The target is D,D-heptose 1,7-bisphosphate phosphatase from an unclassified member of the Lentisphaerota, or possibly one domain of that enzyme.

Target sequence: MSSAGRPCVFFDRDGIVNRAPESRYVTRWEDFHLNPEFVEALREVRDLGLPAVVVTNQKCVAVGIMTEDAVRAIHQRLMDVLRRDHAVELLDILFCPHGDDTCACRKPNPGMLLEAARRHGIDLAASWMIGDQPRDVEAGCRAGCRTILVAEGPDAAGADHHVQTLDELVKRLPGWLKPEGGG

Starting design, a 90-residue minibinder: MTKAEQRRKALRELLRELERSSDPRKWKRIAFKAVEIAYEAVVDAGASFKGFNKLLEIWDKARREGNLKEKKEYVREYVEGFAKLVESLE

Co-folded model of the target and the binder:
Amino acid sequence: MSSAGRPCVFFDRDGIVNRAPESRYVTRWEDFHLNPEFVEALREVRDLGLPAVVVTNQKCVAVGIMTEDAVRAIHQRLMDVLRRDHAVELLDILFCPHGDDTCACRKPNPGMLLEAARRHGIDLAASWMIGDQPRDVEAGCRAGCRTILVAEGPDAAGADHHVQTLDELVKRLPGWLKPEGGG
Amino acid sequence: MTKAEQRRKALRELLRELERSSDPRKWKRIAFKAVEIAYEAVVDAGASFKGFNKLLEIWDKARREGNLKEKKEYVREYVEGFAKLVESLE
Repeated sequence: MSSAGRPCVFFDRDGIVNRAPESRYVTRWEDFHLNPEFVEALREVRDLGLPAVVVTNQKCVAVGIMTEDAVRAIHQRLMDVLRRDHAVELLDILFCPHGDDTCACRKPNPGMLLEAARRHGIDLAASWMIGDQPRDVEAGCRAGCRTILVAEGPDAAGADHHVQTLDELVKRLPGWLKPEGGG
Repeated sequence: MTKAEQRRKALRELLRELERSSDPRKWKRIAFKAVEIAYEAVVDAGASFKGFNKLLEIWDKARREGNLKEKKEYVREYVEGFAKLVESLE
């Protein structure tokens, strides 16, 4: 058990991993449109020897549109596709099934980041949270991560880094992730 | 020593370390370590996260106002809040 913990790159799902759904929720795999830019970013993360974790609010469970098992099935299919078709992988995918603030996990609360750290020995202070909404930045800040916002327009959330597009993220990310003093 | 006792001891030590330090980077790391300890305590106790979530709002307000790095008082309130929360879970 490492006392130092390891850095990790956290990604929001909708709008980062997959195209943001037009109908509010991705309810079937056929509606899950993997972003090529995310695959590219994940390759950069892999090439730097860093693990990646996805954290996502899935209110569709609380409103009764999907079961937790249905969400897990989509996430298992995603992990299989990434590994089989793209030679990349995710360490974990955590989701919040809740619709209110009594849980720790629903972003902007940091519980999914804290739980990933607990499970996997992650050093959150050396980690990044990447998302396209202010609540992603806020969850990262509350957990002590460095933050990257991917969104058009001004950064009202105060992220440590801000890019307008996923393509720009891919170009800039390796420079931000490199460990100091190392190669 | 029980996990509960270990956590209380760790939080008290973080408070002592905070008082001895004049380095805002260290204050920030102390604050986040307190969050991690409290999170584990609430998980292990099976307790509500309402109190935990409320304490997180202190950090949000300090960050939004741009004062956290320069205001040891906010960090102390934050860490003390988590220490009291953990004590209440006994």

Every structure and every effect on binding described here is predicted by computation, and none has been measured.

## Mutant 1: R63H

Arg63, on helix 3 of the binder, forms a salt bridge with target Glu138. Relative to the starting design, R63H weakens the predicted interaction. His63 makes no lasting contact, probably because it is too short to reach the carboxylate and is largely uncharged. The substitution is discarded.

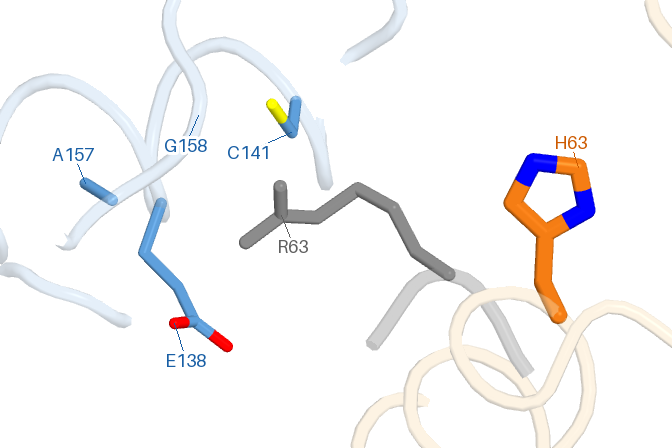
R63H near target Glu138 and Cys141, with the old side chain in gray, the new one in orange and target residues in blue. Only one of the repeated predictions is pictured each time, with dashes for its possible hydrogen bonds; the text follows the consensus of the predictions, so the two can differ.

## Mutant 2: L56F

Leu56, also on binder helix 3, rests against target Pro110. With L56F, the modelled interaction is reinforced. Phe56 spans target Asn109, Pro110 and Arg142, and a flat ring plausibly covers this patch more fully. Binder Val43 and Trp59 now meet target Arg118 and Arg142, respectively, and binder Asn53 gains a hydrogen bond to target Asn109, although binder Phe52 leaves target Leu114. This mutant becomes the best design so far.

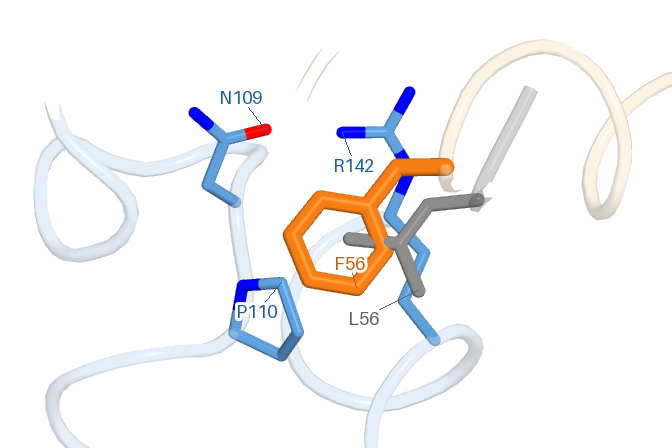
L56F beside target Asn109, Pro110 and Arg142.

## Mutant 3: Y39N

Tyr39, on binder helix 2, lies against target Leu114 and Glu115 and hydrogen-bonds to the latter. Y39N is a large predicted regression from the best design so far. The binder can no longer be placed with confidence, so new contacts cannot be assigned. Asparagine offers neither the ring's surface nor its reach, which suggests that Tyr39 is an anchor. Tyrosine stays.

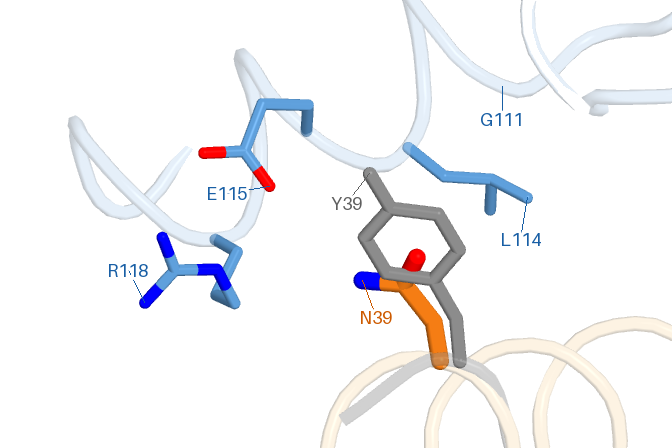
Y39N, superposed on the earlier design's pose, near target Leu114, Glu115 and Arg118.

## Mutant 4: F32Y, Y39L, N53T and D60H

Besides Tyr39, this mutant replaces binder Phe32, which covers target Ala143 and Gly144; Asn53, which hydrogen-bonds to target Asn109 and the Asp101 backbone; and Asp60, which pairs with target Arg142. Predicted binding strength shrinks sharply, and the binding mode becomes uncertain. Losing the ring at 39 may suffice, as in the previous mutant, but the four effects cannot be separated. None of the substitutions is kept.

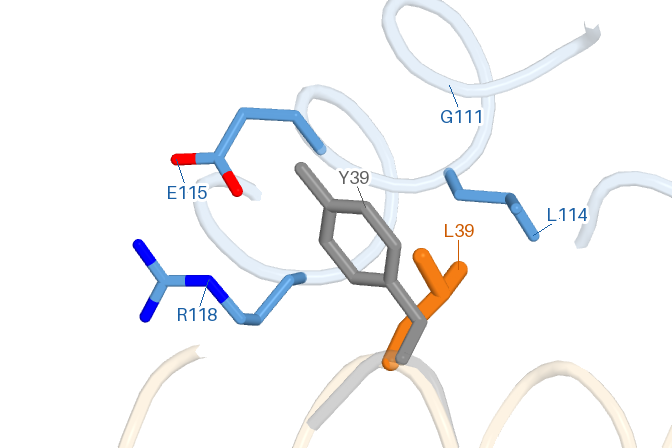
Y39L, superposed on the earlier design's pose, near target Leu114, Glu115 and Arg118.

## Mutant 5: D60S

Binder Asp60 forms its salt bridge with target Arg142 while lying close to the like charge of target Glu138. D60S makes the computed interaction weaker than in the best design so far. Ser60 hydrogen-bonds to both residues, but the binder loses contacts with target Asn109 and Arg118 while gaining others with Cys103 and Leu114. The salt bridge seems to be worth more than relief from the repulsion, and aspartate stays.

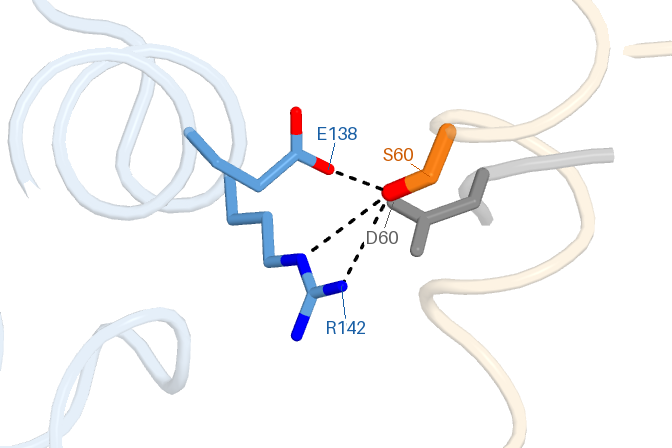
D60S beside target Glu138 and Arg142.

## Mutant 6: F56Y

F56Y adds a hydroxyl to the binder ring that lies on target Asn109, Pro110 and Arg142. The predicted interaction is severely undermined. Tyr56 touches the same three residues, and only the contact between binder Glu40 and target Arg118 disappears, which hardly explains so large a drop. The hydroxyl may be costly to bury without a partner. The mutant is set aside.

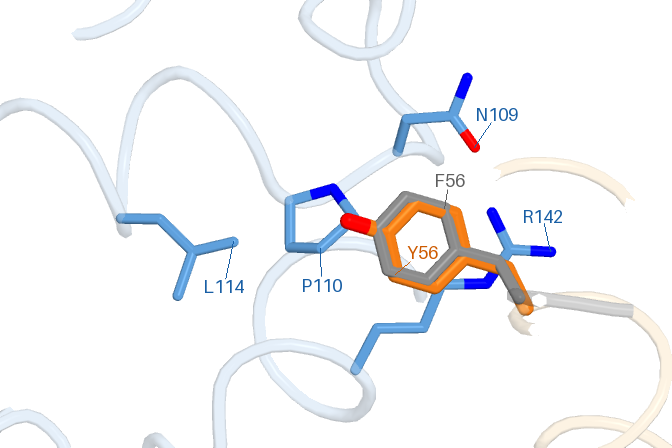
F56Y among target Asn109, Pro110, Leu114 and Arg142.

## Mutant 7: F32Y, Y39W, N53H and F56L

These substitutions alter the binder residues facing target Ala143 and Gly144 (Phe32), Leu114 and Glu115 (Tyr39), Asp101 and Asn109 (Asn53), and the Pro110 patch (Phe56). Together they are a predicted step back from the best design so far, and are not adopted.

Tyr32 and Leu56 keep their predecessors' partners. Trp39 covers target Gly111, Leu114 and Glu115, trading the hydrogen bond to Glu115 for one to the Ala104 backbone, while His53 engages the target loop extensively. Binder Val35 and Val43, however, lose target Leu114 and Arg118. Bulkier residues may displace helix 2, though no single substitution can be blamed.

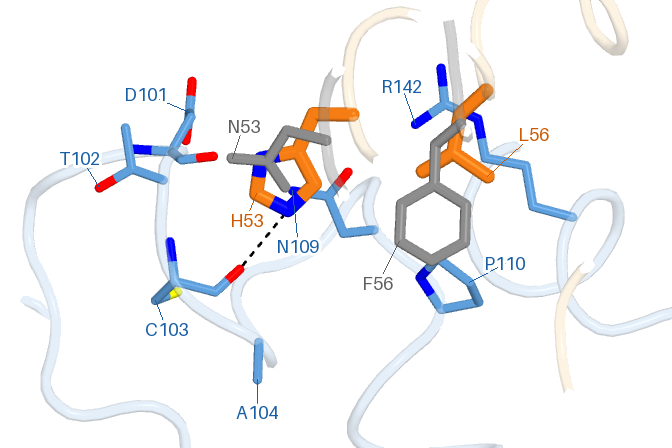
N53H and F56L beside target Asp101 to Ala104, Asn109, Pro110 and Arg142.

## Mutant 8: K26H

Lys26, on binder helix 2, has no persistent contact with the target. For the K26H mutant, predicted binding strength is essentially unchanged. His26 also stays clear, as expected of a position outside the interface, and the substitution is not carried forward.

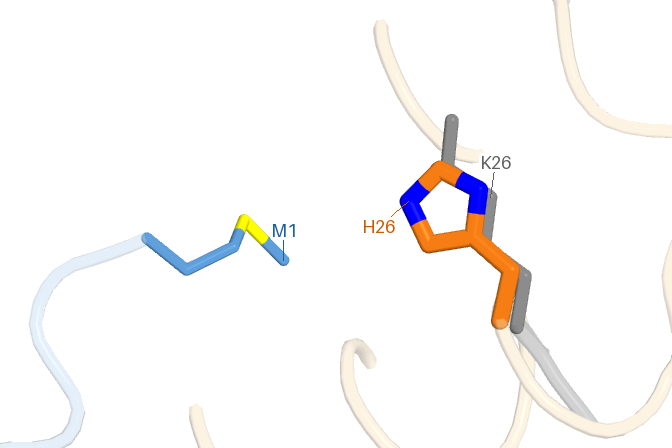
K26H with target Met1.

## Mutant 9: V35L

Binder Val35, one helical turn from Tyr39, touches target Leu114. Relative to the best design so far, V35L leaves the modelled interaction neither stronger nor weaker. Leu35 makes the same contact, so either aliphatic side chain appears adequate. Valine is retained.

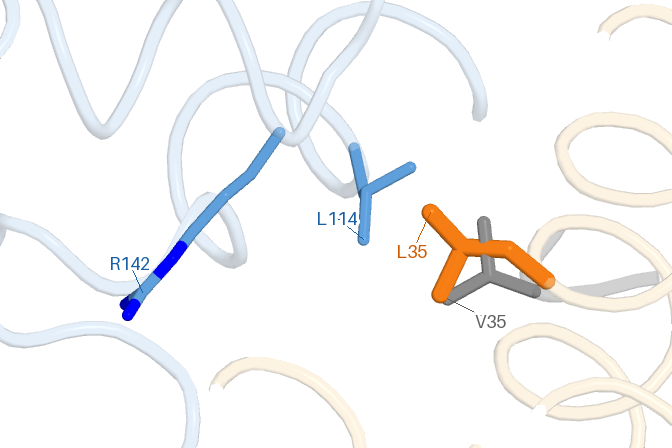
V35L near target Leu114 and Arg142.

## Mutant 10: F32A, V43I, F56W and R63G

In the best design so far, binder Phe32 covers target Ala143 and Gly144, Val43 meets Arg118, Phe56 occupies the Pro110 patch, and Arg63 lies against Cys141. The four substitutions greatly undermine the computed interaction and are dropped.

Ala32 and Ile43 only graze their partners, and Gly63 has none. Trp56 keeps Pro110 and Arg142 and hydrogen-bonds to target Asn109, while binder Asn53 loses its bond to that residue. Thinner packing at several sites is a likely cause, with each substitution's share unknown.

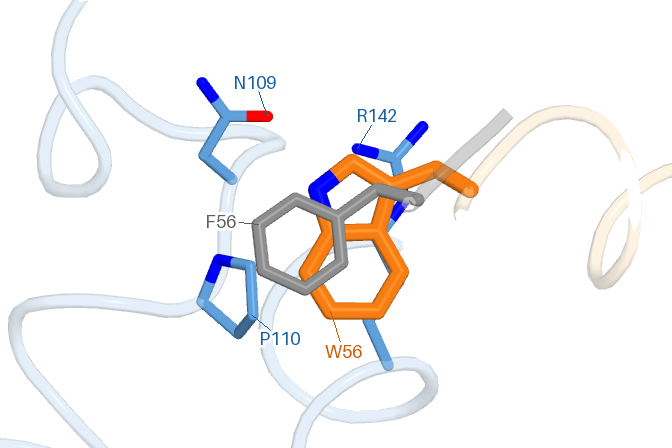
F56W beside target Asn109, Pro110 and Arg142.

## Mutant 11: F52M

Phe52, on binder helix 3, has had no stable target contact since the L56F substitution. F52M marks a steep predicted decline and is not kept. Met52 also lacks contacts, but binder Phe56 loses target Asn109, and binder Trp59 loses target Arg142 as Asp60 settles against it. The ring at 52 may support neighbouring side chains or the helical bundle, an indirect role that target contacts alone would miss.

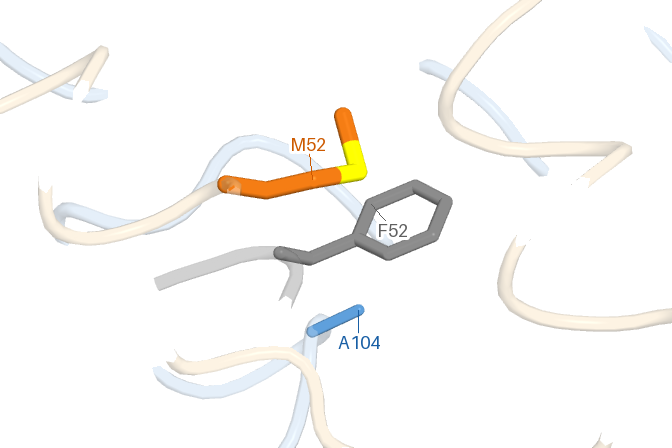
F52M near target Ala104.

## Mutant 12: E40A

Glu40, on binder helix 2, lies against target Arg118 without forming a salt bridge. For the E40A mutant, predicted binding strength grows. Ala40 only brushes the arginine and no new contact appears, so the contacts do not explain the gain. Alanine may stabilize the helix or spare a flexible, charged side chain from confinement. This is now the best design so far.

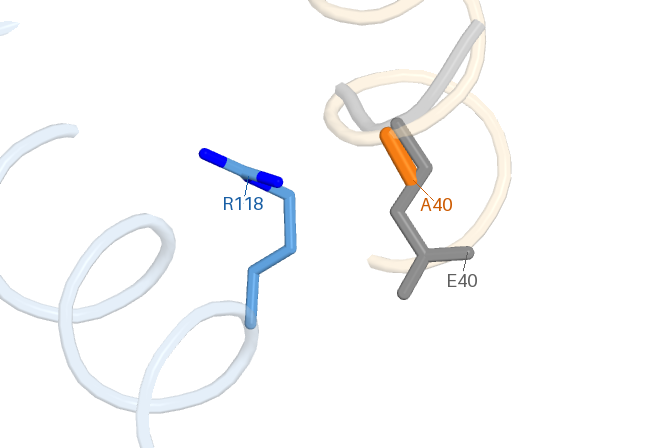
E40A beside target Arg118.

## Mutant 13: V43N

Binder Val43 also rests on target Arg118. V43N makes the predicted interaction much weaker than in the best design so far. Asn43 maintains the contact, and binder Glu36 gains one with target Leu124. The explanation may therefore be chemical: arginine's aliphatic stem is better matched by a nonpolar group than by an amide that must shed water. Valine stays.

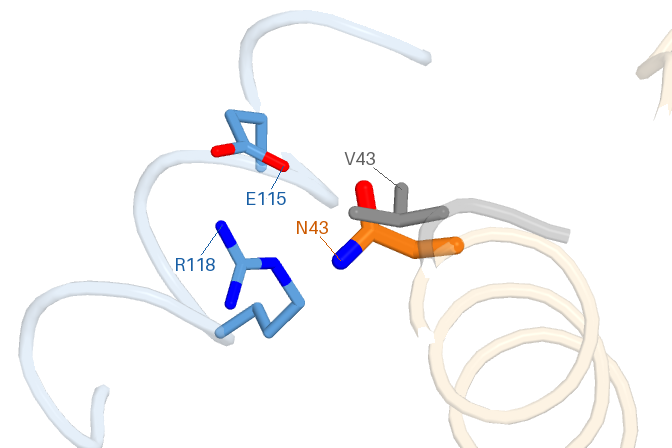
V43N near target Glu115 and Arg118.

## Mutant 14: E36M, Y39I, A40V and F56M

Binder Glu36 skims target Leu114 and Leu124, and Ala40 skims Arg118. Binder Tyr39 now spans target Leu114, Glu115 and Arg118, while Phe56 covers the Pro110 patch. Replacing all four badly undermines the modelled interaction, and no reliable placement emerges. This fits the earlier mutants lacking an aromatic residue at 39, although the other substitutions may contribute. All are discarded.

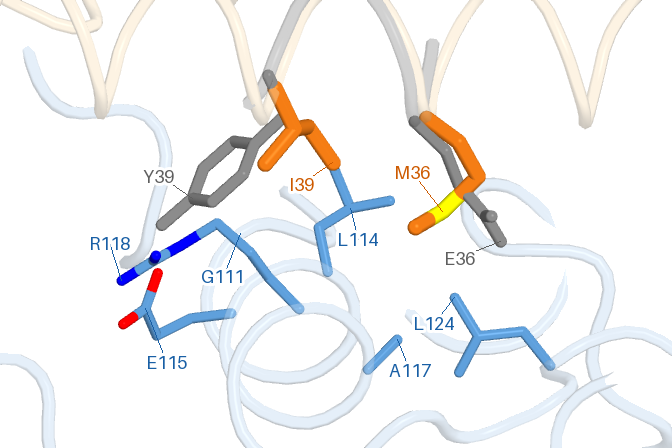
Y39I and E36M, superposed on the earlier design's pose, near target Leu114, Glu115, Arg118 and Leu124.

## Mutant 15: R16E

Arg16, on binder helix 1, makes no regular contact with the target. R16E brings no appreciable predicted change from the best design so far. Glu16 makes no contact either, so the charge reversal is presumably too remote to matter. It is not retained.

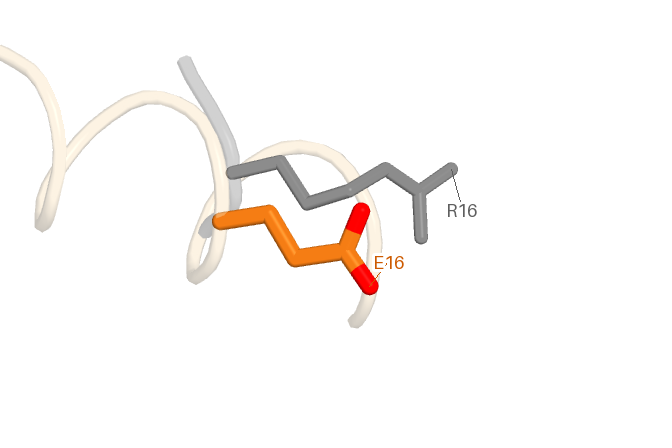
R16E, with no target residue close enough to be drawn.

## Mutant 16: V35L, F56L, W59G and K84R

Binder Val35 touches target Leu114, Phe56 covers Asn109, Pro110 and Arg142, and Trp59 also leans on Arg142. Lys84, on binder helix 4, has no target partner. For this mutant, predicted binding strength increases, and it becomes the best design so far.

Leu35 keeps Leu114, Leu56 keeps Asn109 and Pro110, and neither Gly59 nor Arg84 contacts the target. Binder Tyr39 gains a hydrogen bond to the target Gly111 backbone, Phe52 regains Leu114, and Asn53 exchanges its bond to Asn109 for one to the Thr102 backbone. Removing two large rings may let the helices seat more closely. No substitution can be credited alone: V35L was neutral earlier, and leucine at 56 was less favorable than phenylalanine while Trp59 was present.

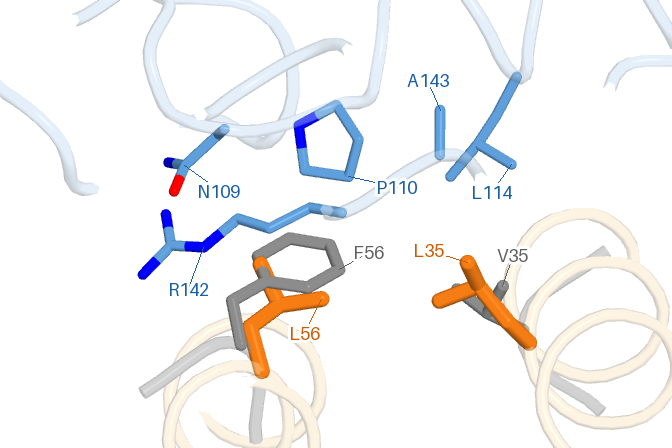
F56L and V35L among target Asn109, Pro110, Leu114, Arg142 and Ala143.

## Mutant 17: D60M

Binder Asp60 still pairs with target Arg142 next to Glu138. Relative to the best design so far, D60M makes the computed interaction far weaker. Met60 lies against Arg142 but cannot balance its charge. Binder Tyr39 also loses its bond to target Gly111, and binder Arg63 leaves target Cys141. As with serine, the missing salt bridge is the likely cause, and aspartate stays.

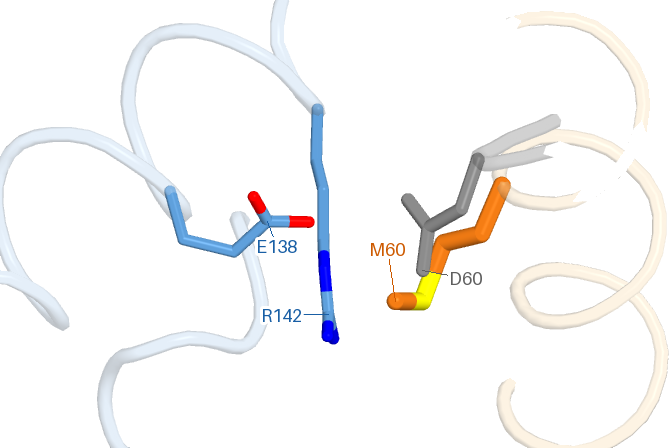
D60M beside target Glu138 and Arg142.

## Mutant 18: E36L, F52L, N53R and L56F

Binder Glu36 grazes target Leu114 and Leu124, and Phe52 touches Leu114. Binder Asn53 hydrogen-bonds to the backbone of target Asp101, Thr102 and Cys103, while Leu56 lies on Asn109 and Pro110. With these four substitutions, the predicted interaction is heavily undermined, and none is kept.

Leu36 gains a firmer contact with Leu114, but Leu52 loses it. Arg53 lies along the loop without bonding to Thr102, Phe56 adds no partner, and binder Tyr39 loses its bond to target Gly111. Removal of the ring at 52 is a plausible contributor, given F52M, but is not isolated here.

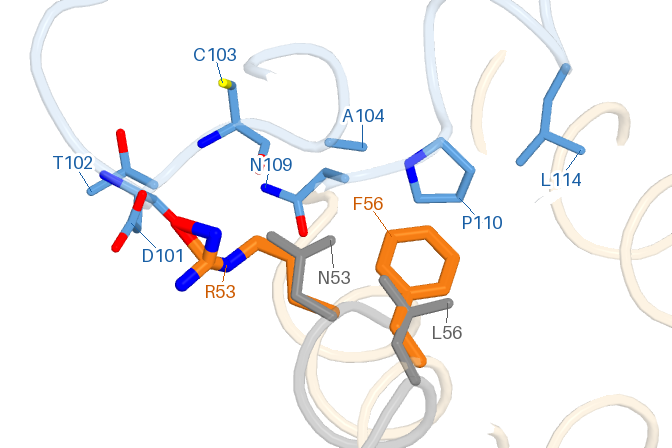
N53R and L56F beside target Asp101 to Ala104, Asn109, Pro110 and Leu114.

## The resulting design

Mutant 16 is the best design overall, with a confidently modelled interface and much stronger predicted binding than the starting design. It carries V35L, E40A, W59G and K84R, position 56 having returned to leucine.

Final sequence: MTKAEQRRKALRELLRELERSSDPRKWKRIAFKALEIAYAAVVDAGASFKGFNKLLEIGDKARREGNLKEKKEYVREYVEGFARLVESLE

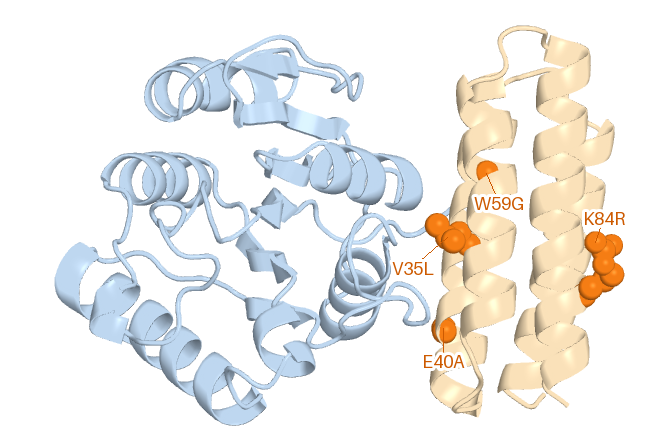
The final complex, with the target in pale blue, the binder in pale orange and side chains that differ from the start as orange spheres.

## What the predictions favor

On binder helix 2, the predictions favor tyrosine at 39, lying across target Leu114, Glu115 and Arg118 and hydrogen-bonding to Glu115 and the Gly111 backbone. Every mutant with a nonaromatic residue there loses a well-defined binding mode. Valine or leucine suits 35, while alanine at 40 and valine at 43 suit the approach to target Arg118. Phe32 covers target Ala143 and Gly144, although it is never varied alone.

On binder helix 3, they favor phenylalanine at 52, aspartate at 60 to pair with target Arg142, and arginine over histidine at 63. Position 56 calls for a nonpolar residue over target Pro110, with leucine or phenylalanine preferred according to its surroundings. Asn53 binds the backbone of the target's Asp101 to Cys103 loop, and Phe49 rests on Ala104, but neither is tested in isolation.

The changes to avoid are removing the ring at 39 or 52, placing an amide at 43 or a hydroxyl on the ring at 56, and neutralizing 60. Substitutions at 16 and 26, outside the interface, make little predicted difference.